Side-chain swaps in a minibinder against an Anaerostipes repeat protein

Our target was a repeat protein from Anaerostipes, or possibly one domain of it, and our binder was a 64-residue miniprotein built around two helices.

Target sequence: MSFNPNGGDFTPKTQTVPGGKCAVEPKEPKRKSYIFEGWYYKDENGKEQKWDFETPVHADISLKAAWKKDAGEVNGTAQKENNKIKKKETGDYS

Starting binder sequence: NPGLSAAQRRRNARILRILFRIRSILNARLTRGHDRGLEGTRAYERTRAMLYYTNERIDAIEAA

Predicted starting complex, target first:
């Protein structure tokens, strides 16, 4: 079982889970201004499903972190000024 | 965003590919630091700030 933090601040270690056993839920990564919404995989039909760590593991699986933007950042006047600063900073990494 | 030309959108796509690569590199450094118990050190927190800044650049371009 492997983990893609999808912008999170660290990658949890790959787990080797014996068939029929449950994986250990890793320490949750963080992403500034986002709320972690769980670990997701694509099923046989390509549909995204949230992984339930109480589910026995029967095959190698790749999980991807899901993030929801924190609505609280959008409601303040100071947030508009911070957004301008963010855009100004984008030129530093070209 | 009505202000972006096709050329600007193509440039943004190139910038995004670079930013995703940078994010991957910073994440790998943070992961090694996390595994070594280095959270809270100056070097670790500076690297984490760079990751957050990179994420913000990605978000801004994707919202355009």
């Amino acid at each position: 079982m492997s983990f893609n933090p999808n912008g999170g601040d660290f990658t949890p270690k790959t787990q080797t889970v014996p068939g029929g056993k449950c994986a250990v839920e890793p320490k949750e990564p963080k992403r500034k201004s986002y709320i972690f919404e769980g670990w997701y995989y694509k099923d046989e039909n390509g549909k995204e499903q949230k992984w339930d760590f109480e589910t026995p593991v029967h095959a190698d699986i790749s999980l991807k972190a899901a993030w929801k933007k924190d609505a609280g950042e959008v409601n303040g006047t100071a947030q508009k000024e911070n957004n301008k600063i963010k855009k100004k900073e984008t030129g530093d990494y070209s | 965003n009505p202000g972006l030309s096709a050329a600007q959108r193509r440039r943004n796509a190139r910038i995004l590919r670079i930013l995703f690569r940078i994010r991957s590199i910073l994440n790998a450094r943070l992961t090694r630091g996390h595994d070594r118990g280095l959270e809270g050190t100056r070097a670790y927190e500076r690297t984490r700030a760079m990751l957050y800044y990179t994420n913000e650049r990605i978000d801004a371009i994707e919202a355009a």

The site on the target consisted mostly of loops. One stretch ran from G7 through G8, D9, F10 and T11 to K13, offering exposed backbone, an acid and an aromatic ring. Another carried the positive K27, R31 and K32, with Y34 on an adjoining strand. The binder's first helix lay mainly along the first stretch, while its second helix reached both.

Every structure and binding outcome here came from computation, and nothing was measured. Each variant was built on the best design up to that point, which we will call the baseline. Swapped positions always belong to the binder.

1. We began with G to H at position 3, in a loop where the glycine made no lasting contact with the target. The swap yielded a binder predicted to grip more firmly than the starting design, and it became the baseline. The histidine did not engage the target either, although the binder settled into a different position. The contacts did not explain the gain.

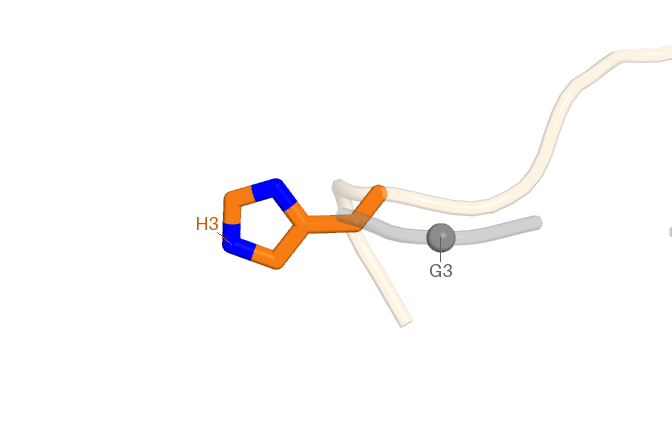
G to H at position 3, with the old side chain in gray and the new in orange; target residues, blue in these close-ups, are too distant to appear. Here and below, any dashes link polar atoms that lie close in one sampled model; the discussion ignores those that don't recur across predictions.

2. Next came Y to D at position 52, on the second helix, where the tyrosine rested against the target's R31 and K32. Predicted binding strength was higher than for the baseline, so the swap was carried forward. The aspartate touched only K32, and the binder shifted. Its N27 gained a hydrogen bond to the backbone of D9 and left F10, while its R48 eased off D9 and away from the target's like-charged K30. An acid plausibly suited this positive patch, though it formed no salt bridge in this model.

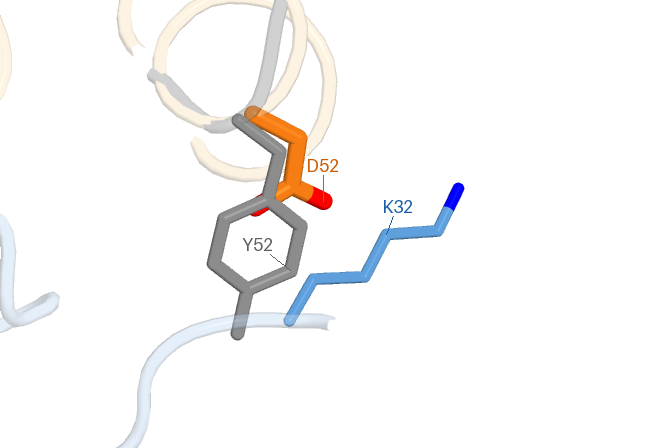
Y to D at position 52, shown with the target's K32.

3. We swapped E to Y at position 39, in the loop between the helices. The glutamate formed a salt bridge with the target's K27 but also sat near the like-charged D9. This variant was predicted to perform far worse than the baseline, and no reliable binding arrangement emerged. Pairing with K27 probably mattered more than relieving any repulsion from D9.

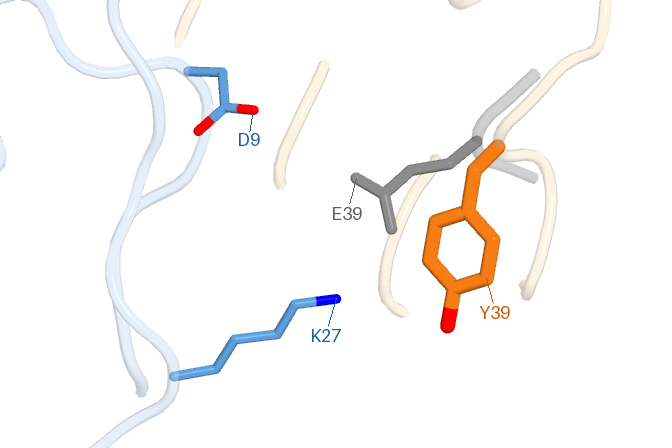
E to Y at position 39, shown with the target's D9 and K27.

4. On the first helix we tried N to R at position 27. The asparagine hydrogen-bonded to the target's T11 and to the backbone of G8 and D9. Put simply, the swap was predicted to make the binder stick far less tightly, and the complex could not be modelled with confidence. A short amide can both donate and accept hydrogen bonds at close range, which a long, charged arginine probably could not reproduce.

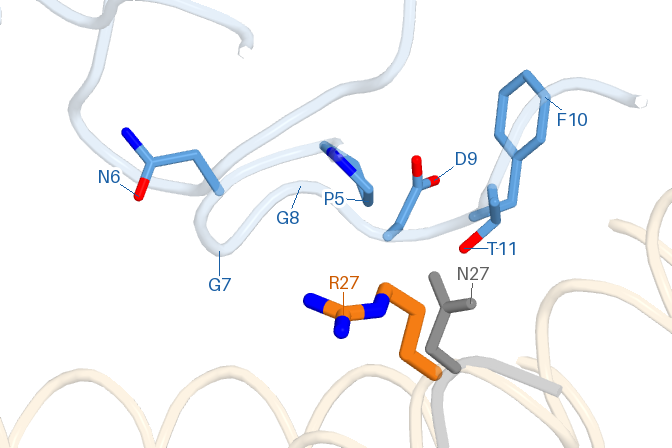
N to R at position 27, shown with the target's P5 through T11.

5. This variant combined R to E at position 23 with L to V at position 30. The arginine lay against the target's G7, near the like-charged R31, and the leucine leaned on D9. Together they yielded a binder predicted to grip far less firmly than the baseline, with its placement uncertain. Reversing the charge near R31 might have been expected to help, but either swap could have cost close packing, and their effects could not be separated.

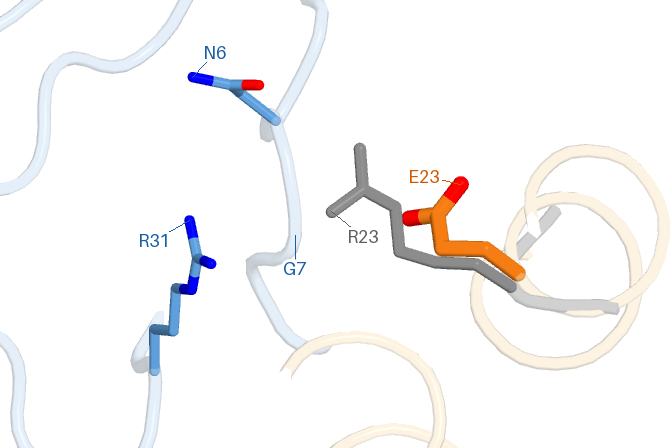
R to E at position 23, shown with the target's N6, G7 and R31.

6. We then made D to N at position 52, where the aspartate touched the target's K32. Predicted binding strength fell far below the baseline's, leaving no dependable model of the complex. Asparagine has nearly the same shape as aspartate but no charge, which suggested that the negative charge was what counted beside this lysine.

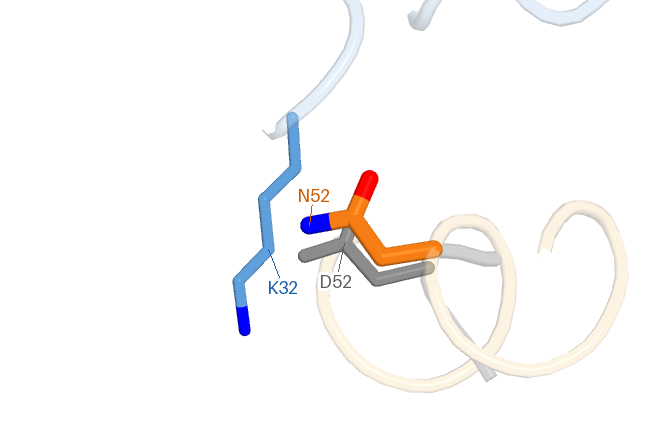
D to N at position 52, shown with the target's K32.

7. Here H to M at position 34 accompanied D to S at position 52. The histidine sat against the target's F10, and the aspartate against K32. The variant was predicted to perform far worse than the baseline and could not be placed reliably. Losing the charge at 52 might have been enough, so the cost of removing the ring beside F10 stayed unknown.

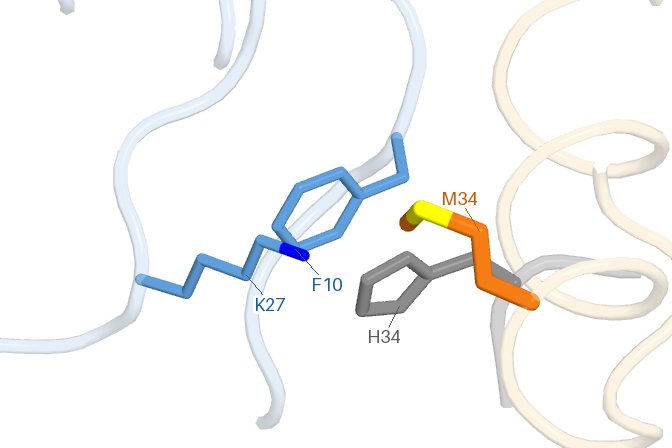
H to M at position 34, shown with the target's F10 and K27.

8. We tried T to S at position 31, on the first helix. The threonine nestled against the target's T11 and hydrogen-bonded to its backbone. The swap made the binder stick less tightly than the baseline in the prediction. Serine kept the hydrogen bond and touched F10, but lost the packing against T11. Threonine's extra methyl group probably supplied a snug fit that a hydroxyl alone could not.

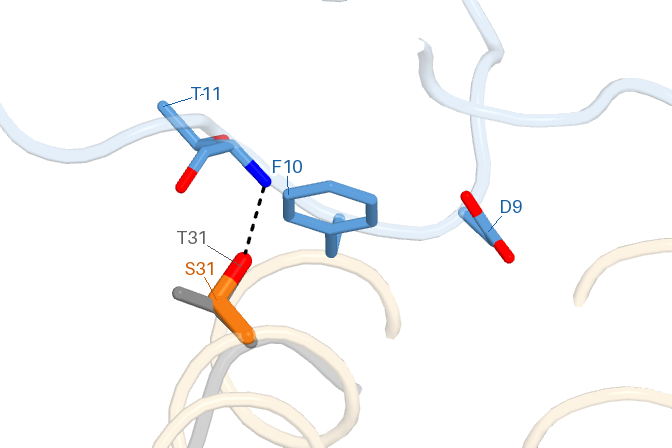
T to S at position 31, shown with the target's D9, F10 and T11.

9. On the second helix came D to I at position 59. The aspartate formed a salt bridge with the target's R31 and a hydrogen bond with Y34. The resulting binder was predicted to grip far less firmly than the baseline, and no trustworthy complex emerged. Isoleucine can make neither interaction, so it likely left both polar groups without their partner.

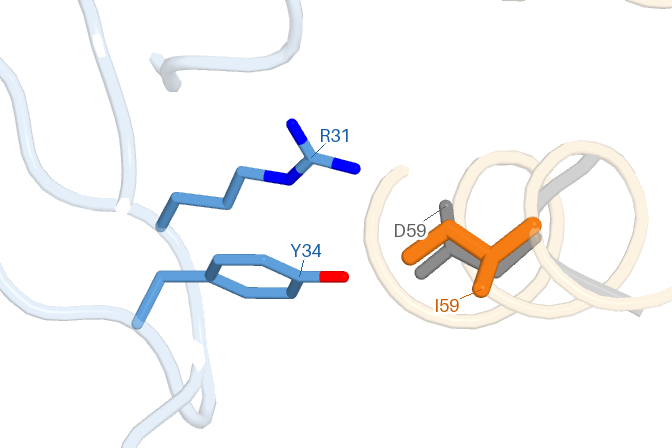
D to I at position 59, shown with the target's R31 and Y34.

10. We swapped L to K at position 51, where the leucine lay against the target's D9. Binding strength was computed to be far lower than for the baseline, with the binder's position unresolved. A lysine near an aspartate can look attractive, but this spot apparently needed nonpolar packing, and the target's K30 was close enough to oppose a positive charge.

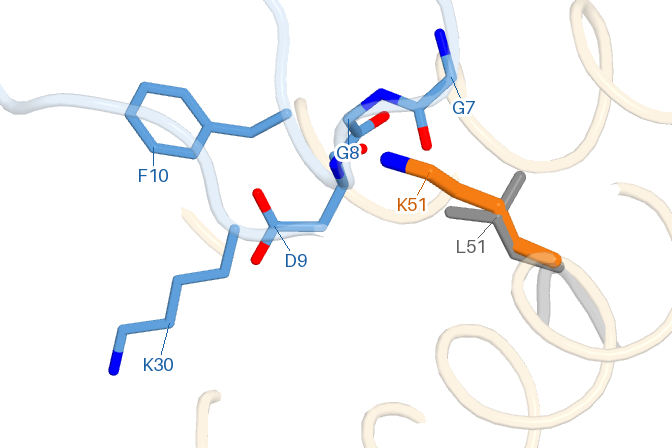
L to K at position 51, shown with the target's G7 through F10 and K30.

11. Next was E to A at position 56. The glutamate had formed a salt bridge with the target's K32 in the starting design, but only grazed it in the baseline. The variant was predicted to perform far worse, with no convincing bound arrangement. So faint a contact did not explain so large a loss, although the acid may have attracted the positive patch from a distance.

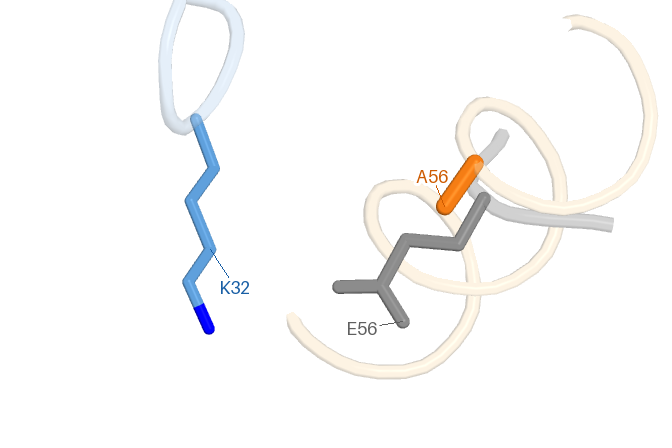
E to A at position 56, shown with the target's K32.

12. We paired N to Q at position 27 with D to R at position 52. The asparagine bonded to the target's G8, D9 and T11, and the aspartate touched K32. The pair was predicted to make the binder stick far less tightly than the baseline, and the modelled complex was unreliable. Glutamine may have been too long for the hydrogen bonds, and arginine may have repelled K32. Either could have accounted for the result.

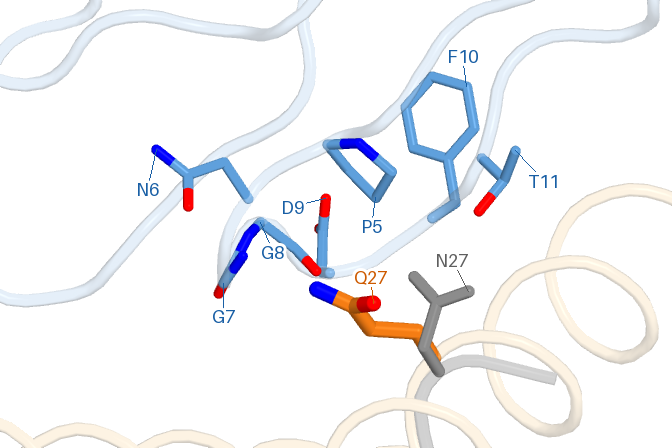
N to Q at position 27, shown with the target's P5 through T11.

13. This variant joined T to F at position 31 with N to T at position 55. The original threonine held the target's T11, and the asparagine hydrogen-bonded to the backbone of G7. The swaps yielded a binder predicted to grip far less firmly than the baseline, with no clear docking position. A bulky ring at 31 could have crowded the loop, or the shorter residue at 55 could have fallen short of G7.

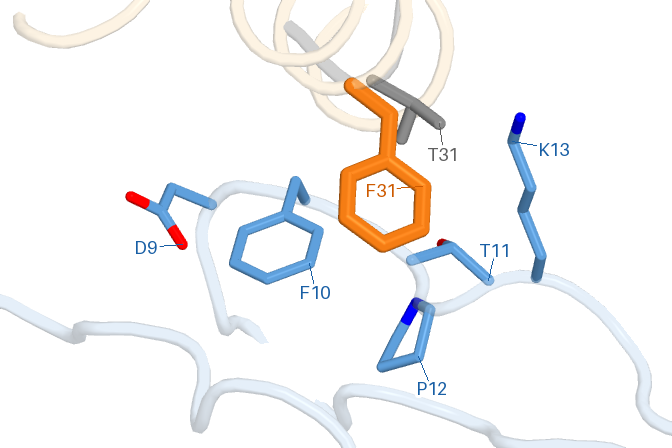
T to F at position 31, shown with the target's D9 through K13.

14. At the same two sites, facing the target's T11 and G7, we tried T to Y at position 31 and N to L at position 55. Predicted binding strength was far lower than for the baseline, and the binder could not be located with confidence. Tyrosine's hydroxyl sits much farther out than threonine's, and leucine has no polar group. Both backbone hydrogen bonds were probably at risk, though neither swap was tested alone.

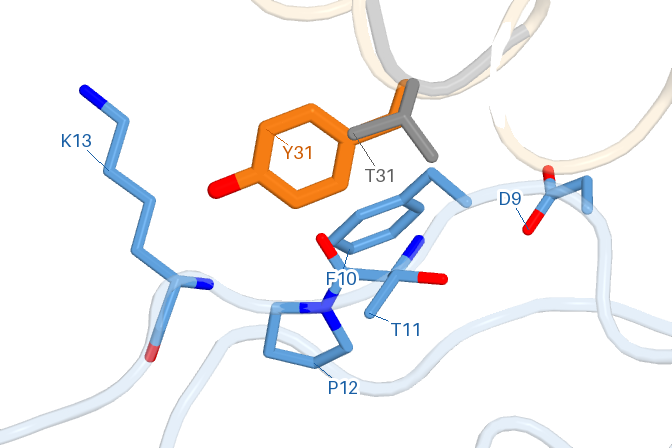
T to Y at position 31, shown with the target's D9 through K13.

15. We combined I to R at position 25 with R to F at position 48. The isoleucine had no persistent contact with the target, while the arginine formed a salt bridge with D9. This variant was predicted to perform better than the baseline, and both swaps were carried forward. R25 stayed clear of the target, but F48 lay against D9, K30, R31 and K32. The binder's Y44 gained a hydrogen bond to D9, and its D52 a salt bridge with K32. The ring plausibly fitted the nonpolar stems of the basic residues without repelling them, although a contribution from R25 could not be excluded.

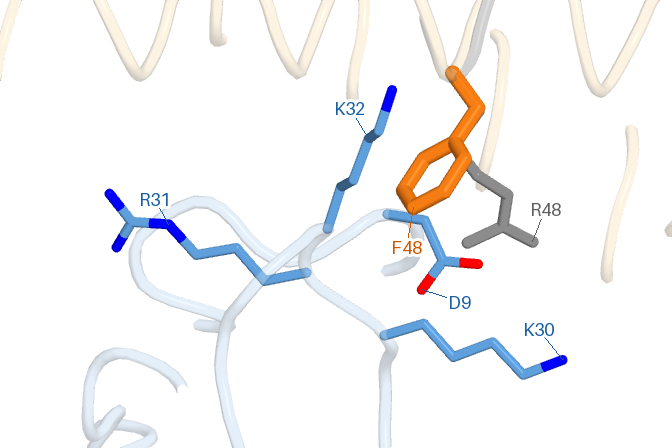
R to F at position 48, shown with the target's D9, K30, R31 and K32.

16. We then made F to M at position 48, replacing the ring that touched the target's D9 and K30 through K32. The swap was predicted to make the binder stick less tightly than the baseline. Methionine reached only D9, the binder moved, and its D52 lost the salt bridge with K32. This single swap suggested that a broad ring served here better than a flexible nonpolar chain.

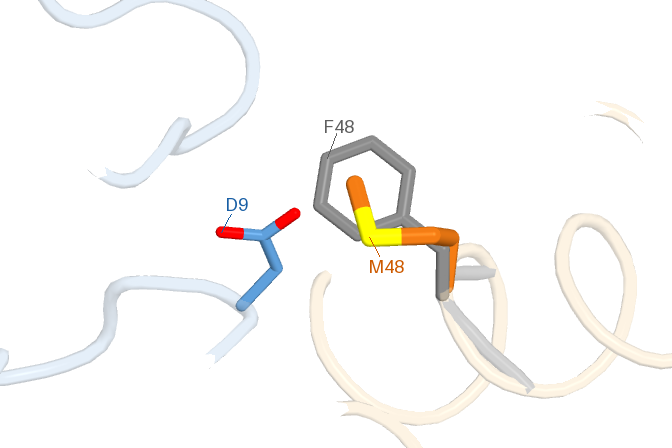
F to M at position 48, shown with the target's D9.

17. On the first helix, L to M at position 30 came with D to N at position 35. The leucine leaned on the target's D9, and the aspartate now formed a salt bridge with K13. Together they yielded a binder predicted to grip less firmly than the baseline. M30 still touched D9, but N35 only brushed K13. The binder's H34 gained contact with K27, while its D52 lost the bridge to K32. Weaker charge pairing was a likely cause, though the methionine may have contributed.

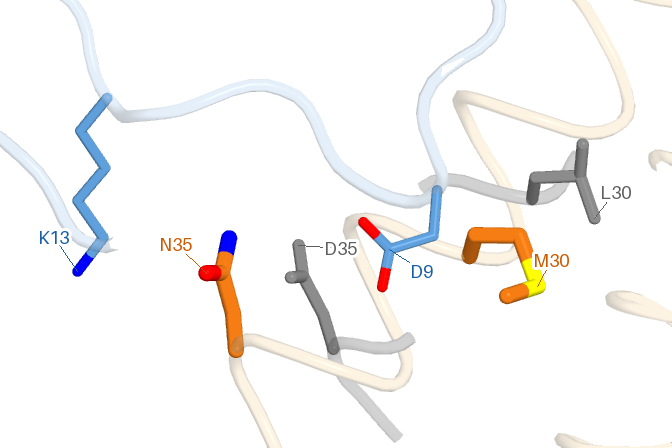
L to M at position 30 and D to N at position 35, shown with the target's D9 and K13.

18. We tried R to H at position 46 with F to Q at position 48. The arginine had no regular partner on the target, whereas the phenylalanine spanned D9 and K30 through K32. Predicted binding strength was far lower than for the baseline. H46 remained out of contact, Q48 only skimmed D9, and the binder shifted, losing the bonds from its Y44 to D9 and its D52 to K32. This fitted a preference for a ring at 48, though H46 could have shared responsibility.

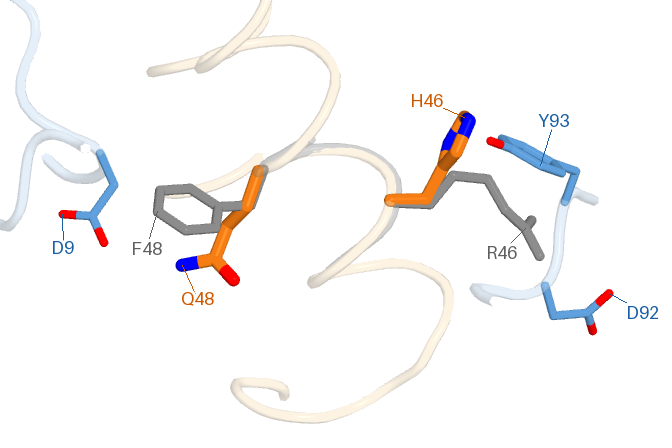
R to H at position 46 and F to Q at position 48, shown with the target's D9, D92 and Y93.

19. We swapped N to L at position 27, where the asparagine hydrogen-bonded to the target's T11 and the backbone of D9. The variant was predicted to perform worse than the baseline. Leucine settled against P5 and F10 instead, and the binder's D52 lost its bridge to K32. Nonpolar contact apparently did not repay the missing hydrogen bonds, even from a residue of similar size.

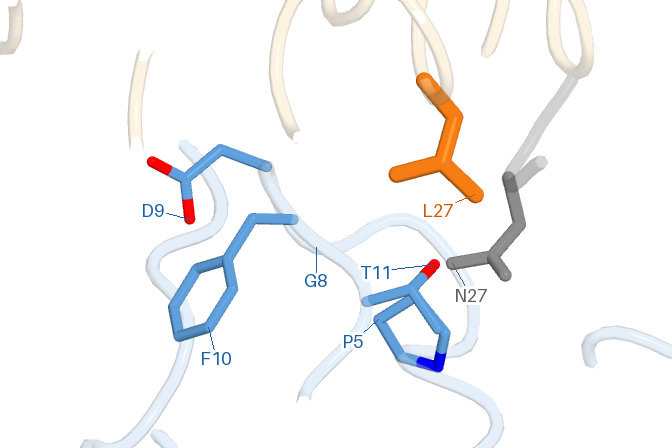
N to L at position 27, shown with the target's P5 and G8 through T11.

The best design overall was variant 15, carrying H3, R25, F48 and D52. It was predicted to bind far better than the starting design, and its interface was modelled with confidence.

Final binder sequence: NPHLSAAQRRRNARILRILFRIRSRLNARLTRGHDRGLEGTRAYERTFAMLDYTNERIDAIEAA

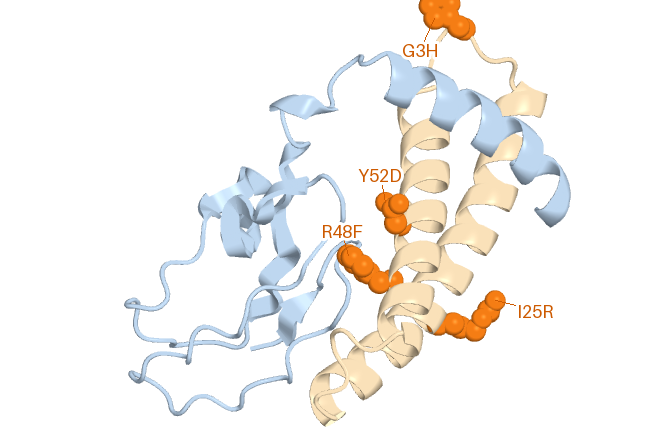
The whole final complex, with the target in pale blue, the binder in pale orange and the side chains that differ from the start as orange spheres.

So what did this target want? Along its G7 to T11 loop, the predictions favored compact polar side chains that could reach the backbone, notably the binder's N27 and T31. N55 bonded to the same loop, although it was only changed in pairs. Around the target's D9, they favored leucine at 51 and an aromatic ring at 48 that also reached K30 through K32, with the binder's L30 packing against D9 and its Y44 supplying a hydrogen bond.

Facing the target's positive residues, the predictions favored acids: E39 for K27, D52 and E56 near K32, D59 for R31 and Y34, and, less certainly, D35 for K13. They disfavored neutralizing those acids, putting lysine at 51, giving up the ring at 48, or replacing the small hydrogen-bonding residues with long or nonpolar ones. Even a glancing contact, like that of E56, was no sign that a side chain could be spared.